# An antibody Fv against a bacterial KTSC domain-containing protein

The starting design was an antibody Fv of 229 residues, modelled against a bacterial KTSC domain-containing protein. All structures here were predicted, and each mutation was judged by comparing computed interfaces, with nothing measured.

Target sequence: MQSYRNLAGNSGVEAFDILTDGIWVRFVNGGTYLYDYRVPGRAHVEQMKRLARAGRGLSSYISRSGAQYAERID

Starting design: VH: EVQLQQSGAELVKPGASVKLSCKASGYTITSDSIHWVKQRPGRGLEWIGRIYPTIGLTKYNLKFKSKATLTVDKPSSTAYMQLSSLTSEDSAVYYCARFLPFPRDGKDYWGQGTTLTVSS VL: QAVVTQESALTTSPGETVTLTCRSSTGAVTTSNDPNWVQEKPRHLFTGLIGGTSNRDPGVPARFSGSLIGNKAALTITGAQTEDEAIYFCALYDNKGWVFGGGTKLTVL

Numbering runs sequentially along each chain and follows no antibody convention.

The heavy chain supplied most of the interface. In CDR-H2, Tyr52, Ile55 and Leu57 covered a hydrophobic patch formed by the target's Met1 and its strand residues Leu19, Trp24, Leu34 and Ile73. Alongside, heavy-chain Arg50 made a salt bridge with the target's Glu71, and heavy-chain Thr54 rested against its Asp17. In CDR-H1, Ser31 and Asp32 hydrogen-bonded to the target's Asp17 and Thr20, respectively.

CDR-H3 lay across the target's loop residues Thr20, Tyr37 and Arg38, and heavy-chain Asp105 reached Arg42 on a target helix. Light-chain Asp34 and Tyr93 converged on the target's Arg38. Each trial made one mutation in the template, meaning the best design at that point.

## CDR-H3 and the target's Thr20

The first trial put tyrosine in place of heavy-chain Pro103, and predicted binding was essentially unchanged. Proline had lain against the target's Tyr37. Tyrosine kept that contact and also reached Thr20, but the salt bridge from heavy-chain Asp105 to the target's Arg42 disappeared. The gain and loss may have cancelled, and the template kept its proline.

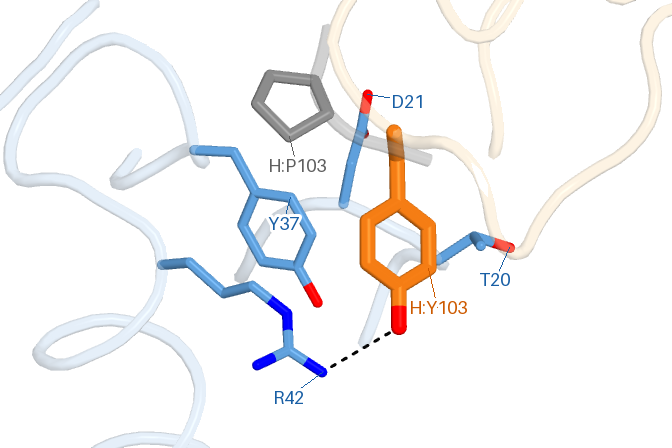
Tyrosine in place of heavy-chain Pro103 near Thr20, Asp21, Tyr37 and Arg42, with the old side chain gray, the new one orange and the target's residues blue. Here and below, any dashes link polar atoms that lie close in one sampled model; the text counts only contacts that most of the models share.

With glutamine in place of heavy-chain Leu100, predicted affinity fell sharply. Leucine had sat against the target's Thr20, whereas the variant could not be placed reliably on the target. Threonine offers a methyl group for nonpolar contact, and a flexible amide was probably a poor substitute for leucine there.

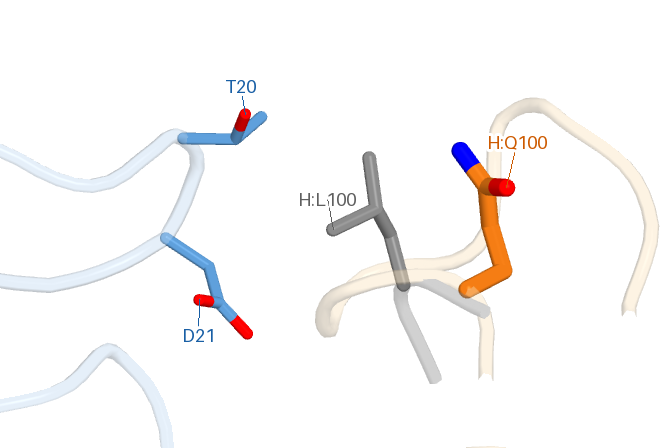
Glutamine in place of heavy-chain Leu100, beside the target's Thr20 and Asp21.

Glycine in place of heavy-chain Leu100 was predicted to be severely damaging too. It removed the side chain that had met Thr20, and no trustworthy complex emerged. Together with glutamine, this suggested a need for nonpolar bulk, whether to cover the target or to support CDR-H3 itself. Leucine stayed.

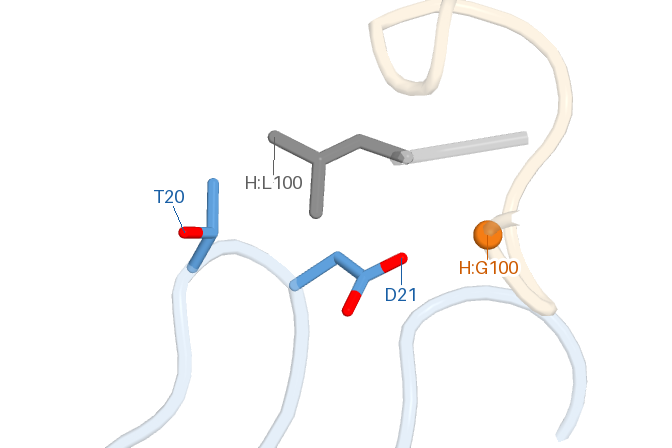
Glycine in place of heavy-chain Leu100, with the target's Thr20 and Asp21.

## The charged partners Glu71 and Arg38

Isoleucine in place of heavy-chain Arg50 made predicted binding far weaker. The arginine, at the start of CDR-H2, had formed a salt bridge with the target's Glu71, and without it the binding arrangement was uncertain. Isoleucine is shorter and uncharged, so it presumably left that carboxylate short of a partner.

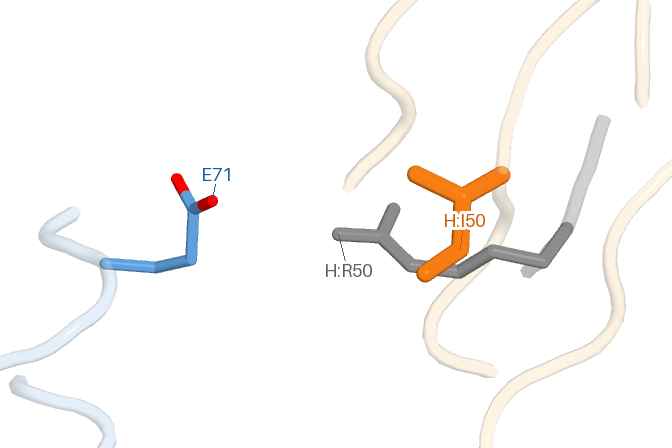
Isoleucine in place of heavy-chain Arg50, opposite the target's Glu71.

Tryptophan in place of heavy-chain Phe102, in CDR-H3, greatly reduced predicted binding. The phenyl ring had rested against the target's Tyr37 and Arg38, but the variant had no dependable placement. Although both side chains are aromatic, the larger indole may not have fitted the same space.

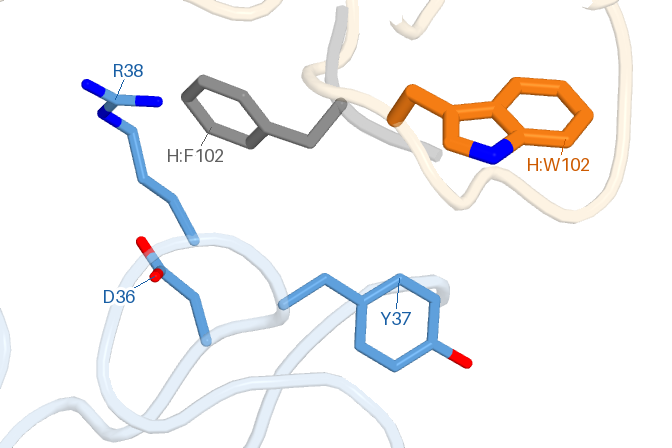
Tryptophan in place of heavy-chain Phe102, near the target's Asp36, Tyr37 and Arg38.

When the trial was leucine in place of light-chain Tyr93, predicted affinity dropped steeply. This CDR-L3 tyrosine had lain against the target's Arg38, a natural partner for an aromatic ring. With leucine the complex was too uncertain to interpret, though a purely aliphatic group plausibly made a poor neighbour for the charged guanidinium.

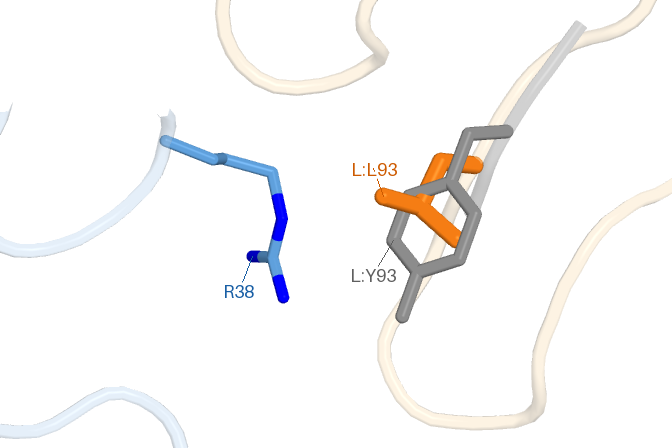
Leucine in place of light-chain Tyr93, beside the target's Arg38.

Aspartate in place of light-chain Tyr93 was predicted to be tolerated, with no clear gain or loss. The short side chain only grazed Arg38, so the ring's contact was apparently dispensable. A negative charge near the arginine may have compensated in a way leucine could not, although no salt bridge appeared. The template retained tyrosine.

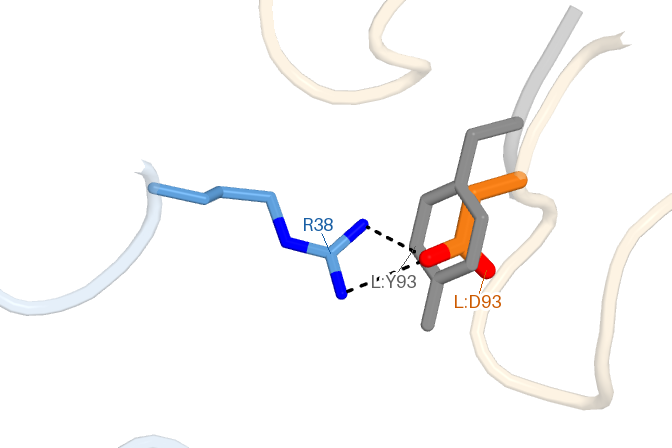
Aspartate in place of light-chain Tyr93, with the target's Arg38.

## The strand surface and the loop around Tyr37

Predicted binding was much weaker with histidine in place of heavy-chain Tyr52. From CDR-H2, the tyrosine had covered the target's Leu19, Trp24 and Leu34, and the variant did not settle into a credible complex. Histidine is aromatic but smaller and more polar, which probably made it an inadequate cover for this hydrophobic surface.

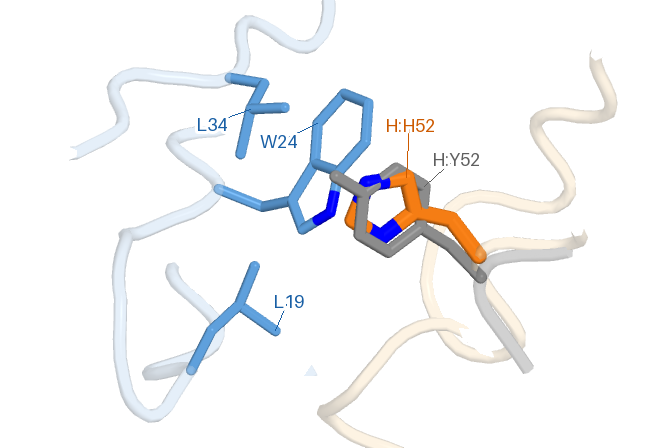
Histidine in place of heavy-chain Tyr52, laid onto the earlier design's pose, with the target's Leu19, Trp24 and Leu34.

Predicted binding improved with asparagine in place of heavy-chain Pro103. Asparagine preserved the proline's contact with the target's Tyr37 and added one with Asp21. A compact polar side chain may suit the space between those loop residues. Since tyrosine had brought no gain here, removing proline was unlikely to be the whole explanation. This variant became the template, and Asn103 was carried forward.

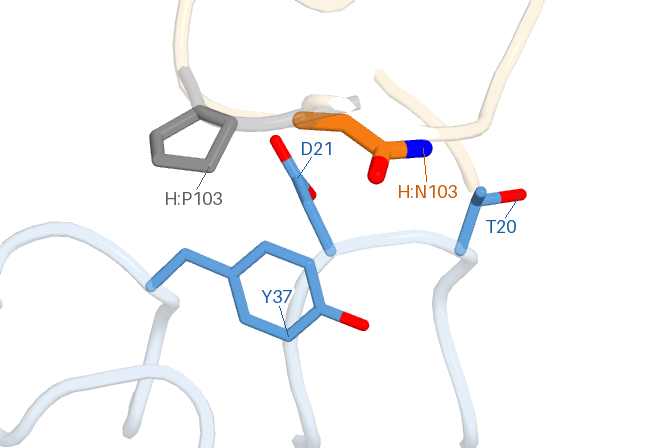
Asparagine in place of heavy-chain Pro103, among the target's Thr20, Asp21 and Tyr37.

Threonine in place of heavy-chain Tyr52 caused a large fall in predicted affinity. No reliable placement was found once the ring over Leu19, Trp24 and Leu34 was gone. A short, branched side chain probably could not span the patch.

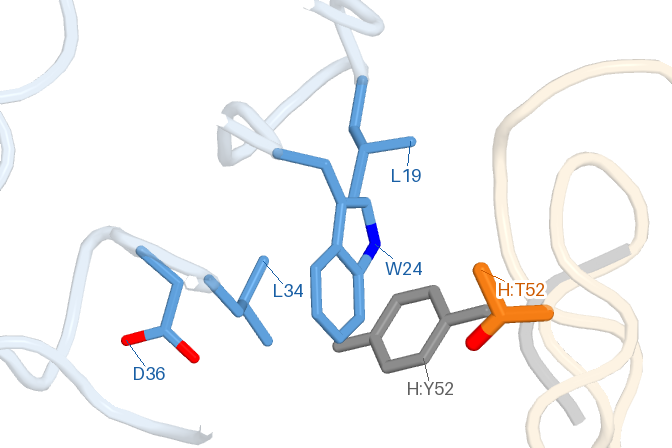
Threonine in place of heavy-chain Tyr52, facing the target's Leu19, Trp24, Leu34 and Asp36.

Aspartate in place of heavy-chain Arg104 was predicted to be highly damaging. This CDR-H3 arginine had made no consistent contact with the target, and the variant's position was uncertain, so the contacts did not explain the result. Reversing the charge next to heavy-chain Asp105 might have disturbed the loop, or been unfavourable against a largely acidic target surface.

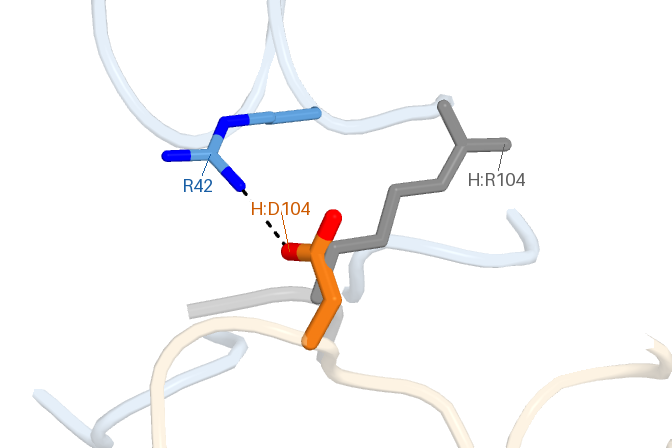
Aspartate in place of heavy-chain Arg104, with the target's Arg42.

With glutamate in place of heavy-chain Tyr52, predicted binding was greatly reduced. The contacts with Leu19, Trp24 and Leu34 vanished, and the new carboxylate sat near the target's Asp17, where the two charges would repel. Heavy-chain Thr54 also lost a contact with the target's Met1 that it made in this template. Heavy-chain Phe102 picked up the target's Asp21 and Asp36, evidently without making up the deficit. Repulsion may have contributed, but uncovering the hydrophobic patch was the likelier common cause at this position.

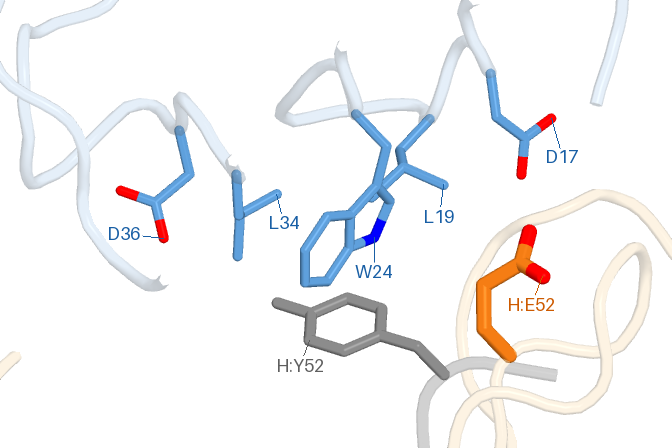
Glutamate in place of heavy-chain Tyr52, near the target's Asp17, Leu19, Trp24, Leu34 and Asp36.

## Around Arg38 and Asp17

Histidine in place of light-chain Tyr93 left predicted affinity about where it was. Like tyrosine, it lay against the target's Arg38, and it added a hydrogen bond to that residue. Elsewhere, heavy-chain Phe102 gained contact with the target's Asp21, and heavy-chain Asp105 with its Tyr37. These extra contacts brought no clear advantage, so the mutation was not kept. Tyrosine, aspartate and histidine all have a polar group that leucine lacks, which may be what this site required.

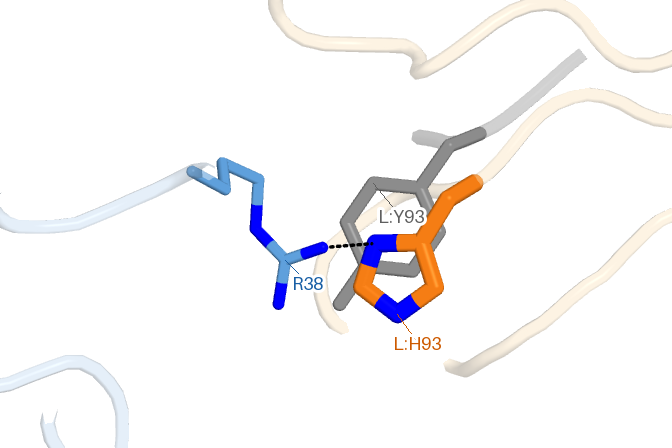
Histidine in place of light-chain Tyr93, next to the target's Arg38.

Arginine in place of heavy-chain Thr54, in CDR-H2, lowered predicted affinity. Threonine had touched the target's Met1 and Asp17 and hydrogen-bonded to the latter. Arginine made a salt bridge with Asp17 but gave up Met1, while heavy-chain Phe102 and Arg104 gained contacts with the target's Asp21 and Arg42, respectively. An ion pair on a long, flexible side chain may have been worth less than the threonine's close fit.

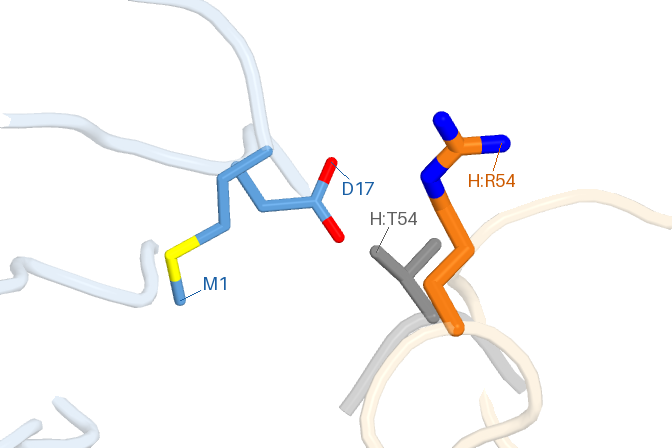
Arginine in place of heavy-chain Thr54, beside the target's Met1 and Asp17.

Asparagine in place of heavy-chain Tyr52 made predicted binding far weaker. The tyrosine's contacts with Leu19, Trp24 and Leu34 gave way to a complex that could not be modelled with confidence. Every replacement tried here was smaller or more polar, consistent with a need for a broad, largely nonpolar ring.

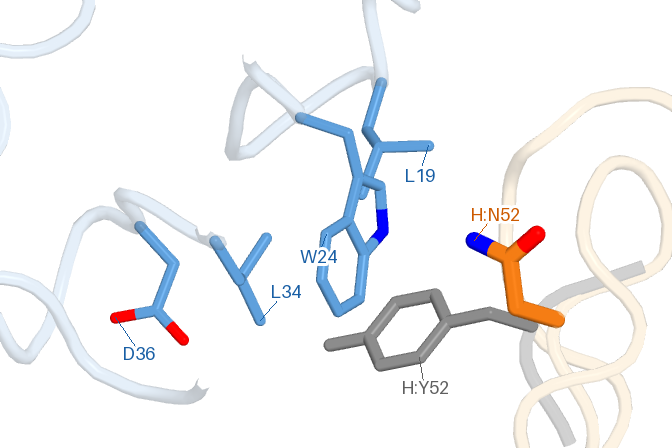
Asparagine in place of heavy-chain Tyr52, with the target's Leu19, Trp24, Leu34 and Asp36.

Predicted binding was reduced by tyrosine in place of heavy-chain Ser31. The CDR-H1 serine had hydrogen-bonded to the target's Asp17, whereas tyrosine merely leaned against it, and heavy-chain Thr54 lost touch with Met1. As at position 54, a small hydroxyl residue seemed to suit this edge better than a bulky one.

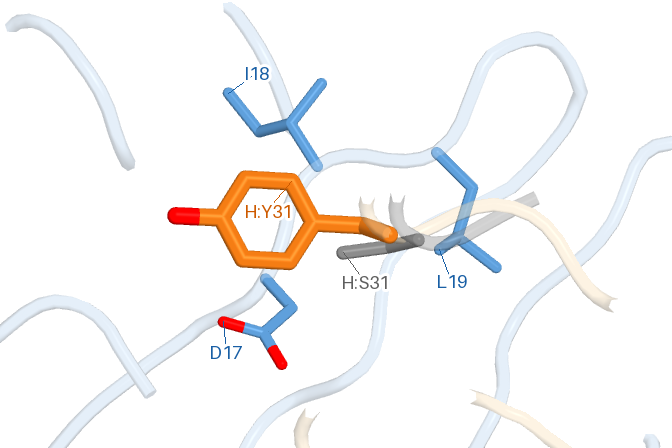
Tyrosine in place of heavy-chain Ser31, along the target's Asp17, Ile18 and Leu19.

Glycine in place of light-chain Ser32, in CDR-L1, had no appreciable effect on predicted binding. Serine had made a backbone hydrogen bond to the target's Arg38, and glycine kept only a marginal contact. That bond apparently contributed little, and the template was left as it was.

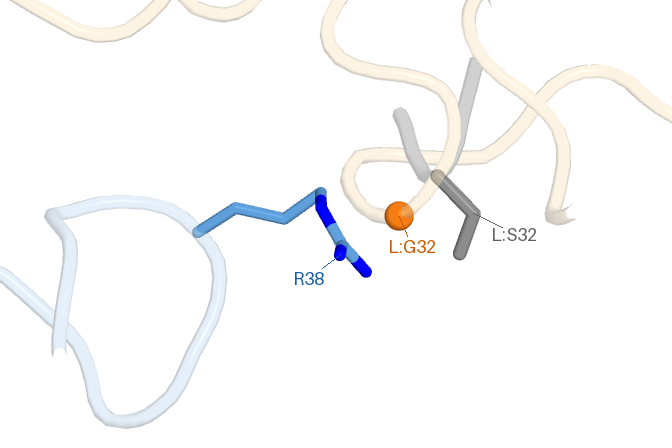
Glycine in place of light-chain Ser32, near the target's Arg38.

## CDR-H2 over Trp24, Glu71 and Ile73

Predicted affinity rose with tyrosine in place of heavy-chain Leu57. In the template, leucine had touched the target's Trp24, Glu71 and Ile73. Tyrosine retained all of these and added a hydrogen bond to Glu71. Hydrophobic surface meets a carboxylate here, so a ring tipped with a hydroxyl probably satisfied both. The mutation was kept.

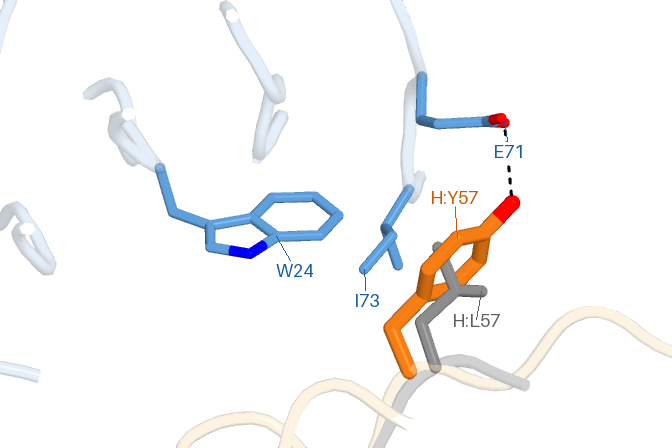
Tyrosine in place of heavy-chain Leu57, against the target's Trp24, Glu71 and Ile73.

## The resulting complex

The best design overall carried asparagine in place of heavy-chain Pro103 and tyrosine in place of heavy-chain Leu57. Its predicted binding was far stronger than the starting design's, though the interface was modelled with only moderate confidence.

Final design: VH: EVQLQQSGAELVKPGASVKLSCKASGYTITSDSIHWVKQRPGRGLEWIGRIYPTIGYTKYNLKFKSKATLTVDKPSSTAYMQLSSLTSEDSAVYYCARFLPFNRDGKDYWGQGTTLTVSS VL: QAVVTQESALTTSPGETVTLTCRSSTGAVTTSNDPNWVQEKPRHLFTGLIGGTSNRDPGVPARFSGSLIGNKAALTITGAQTEDEAIYFCALYDNKGWVFGGGTKLTVL

In this model, the target's Glu71 formed salt bridges with heavy-chain Arg50 and Lys59 as well as its hydrogen bond with Tyr57. Heavy-chain Ser31 now made a backbone-to-backbone hydrogen bond with the target's Thr20, and heavy-chain Leu100 touched both Thr20 and Asp21.

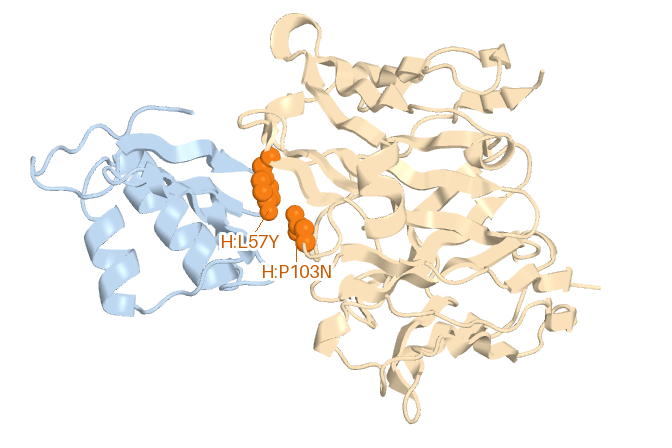
The whole final complex, with the target pale blue, the binder pale orange and the side chains that differ from the start as orange spheres.

## What this target wants

The predictions favoured a broad aromatic ring at heavy-chain 52, over the target's Leu19, Trp24 and Leu34. Around the target's Glu71, they favoured a positive charge at heavy-chain 50 and a hydrogen-bonding aromatic at 57. In CDR-H3, the preferred residues were nonpolar leucine at 100, phenylalanine at 102, compact polar asparagine at 103 and arginine at 104, the last for reasons the contacts did not reveal. Small hydroxyl residues were favoured at heavy-chain 31 and 54, on the Asp17 side of the site.

The light chain was more permissive near the target's Arg38, accepting glycine at 32 and tyrosine, histidine or aspartate at 93, though not leucine there. The predictions argued against shrinking or charging heavy-chain 52, removing the charge at 50, losing nonpolar bulk at 100, enlarging the ring at 102, reversing the charge at 104 and putting bulky residues beside Asp17. Extra contacts alone did not ensure a predicted gain. The mutations that helped kept the old residue's contacts and added one suited to a neighbouring acidic residue of the target.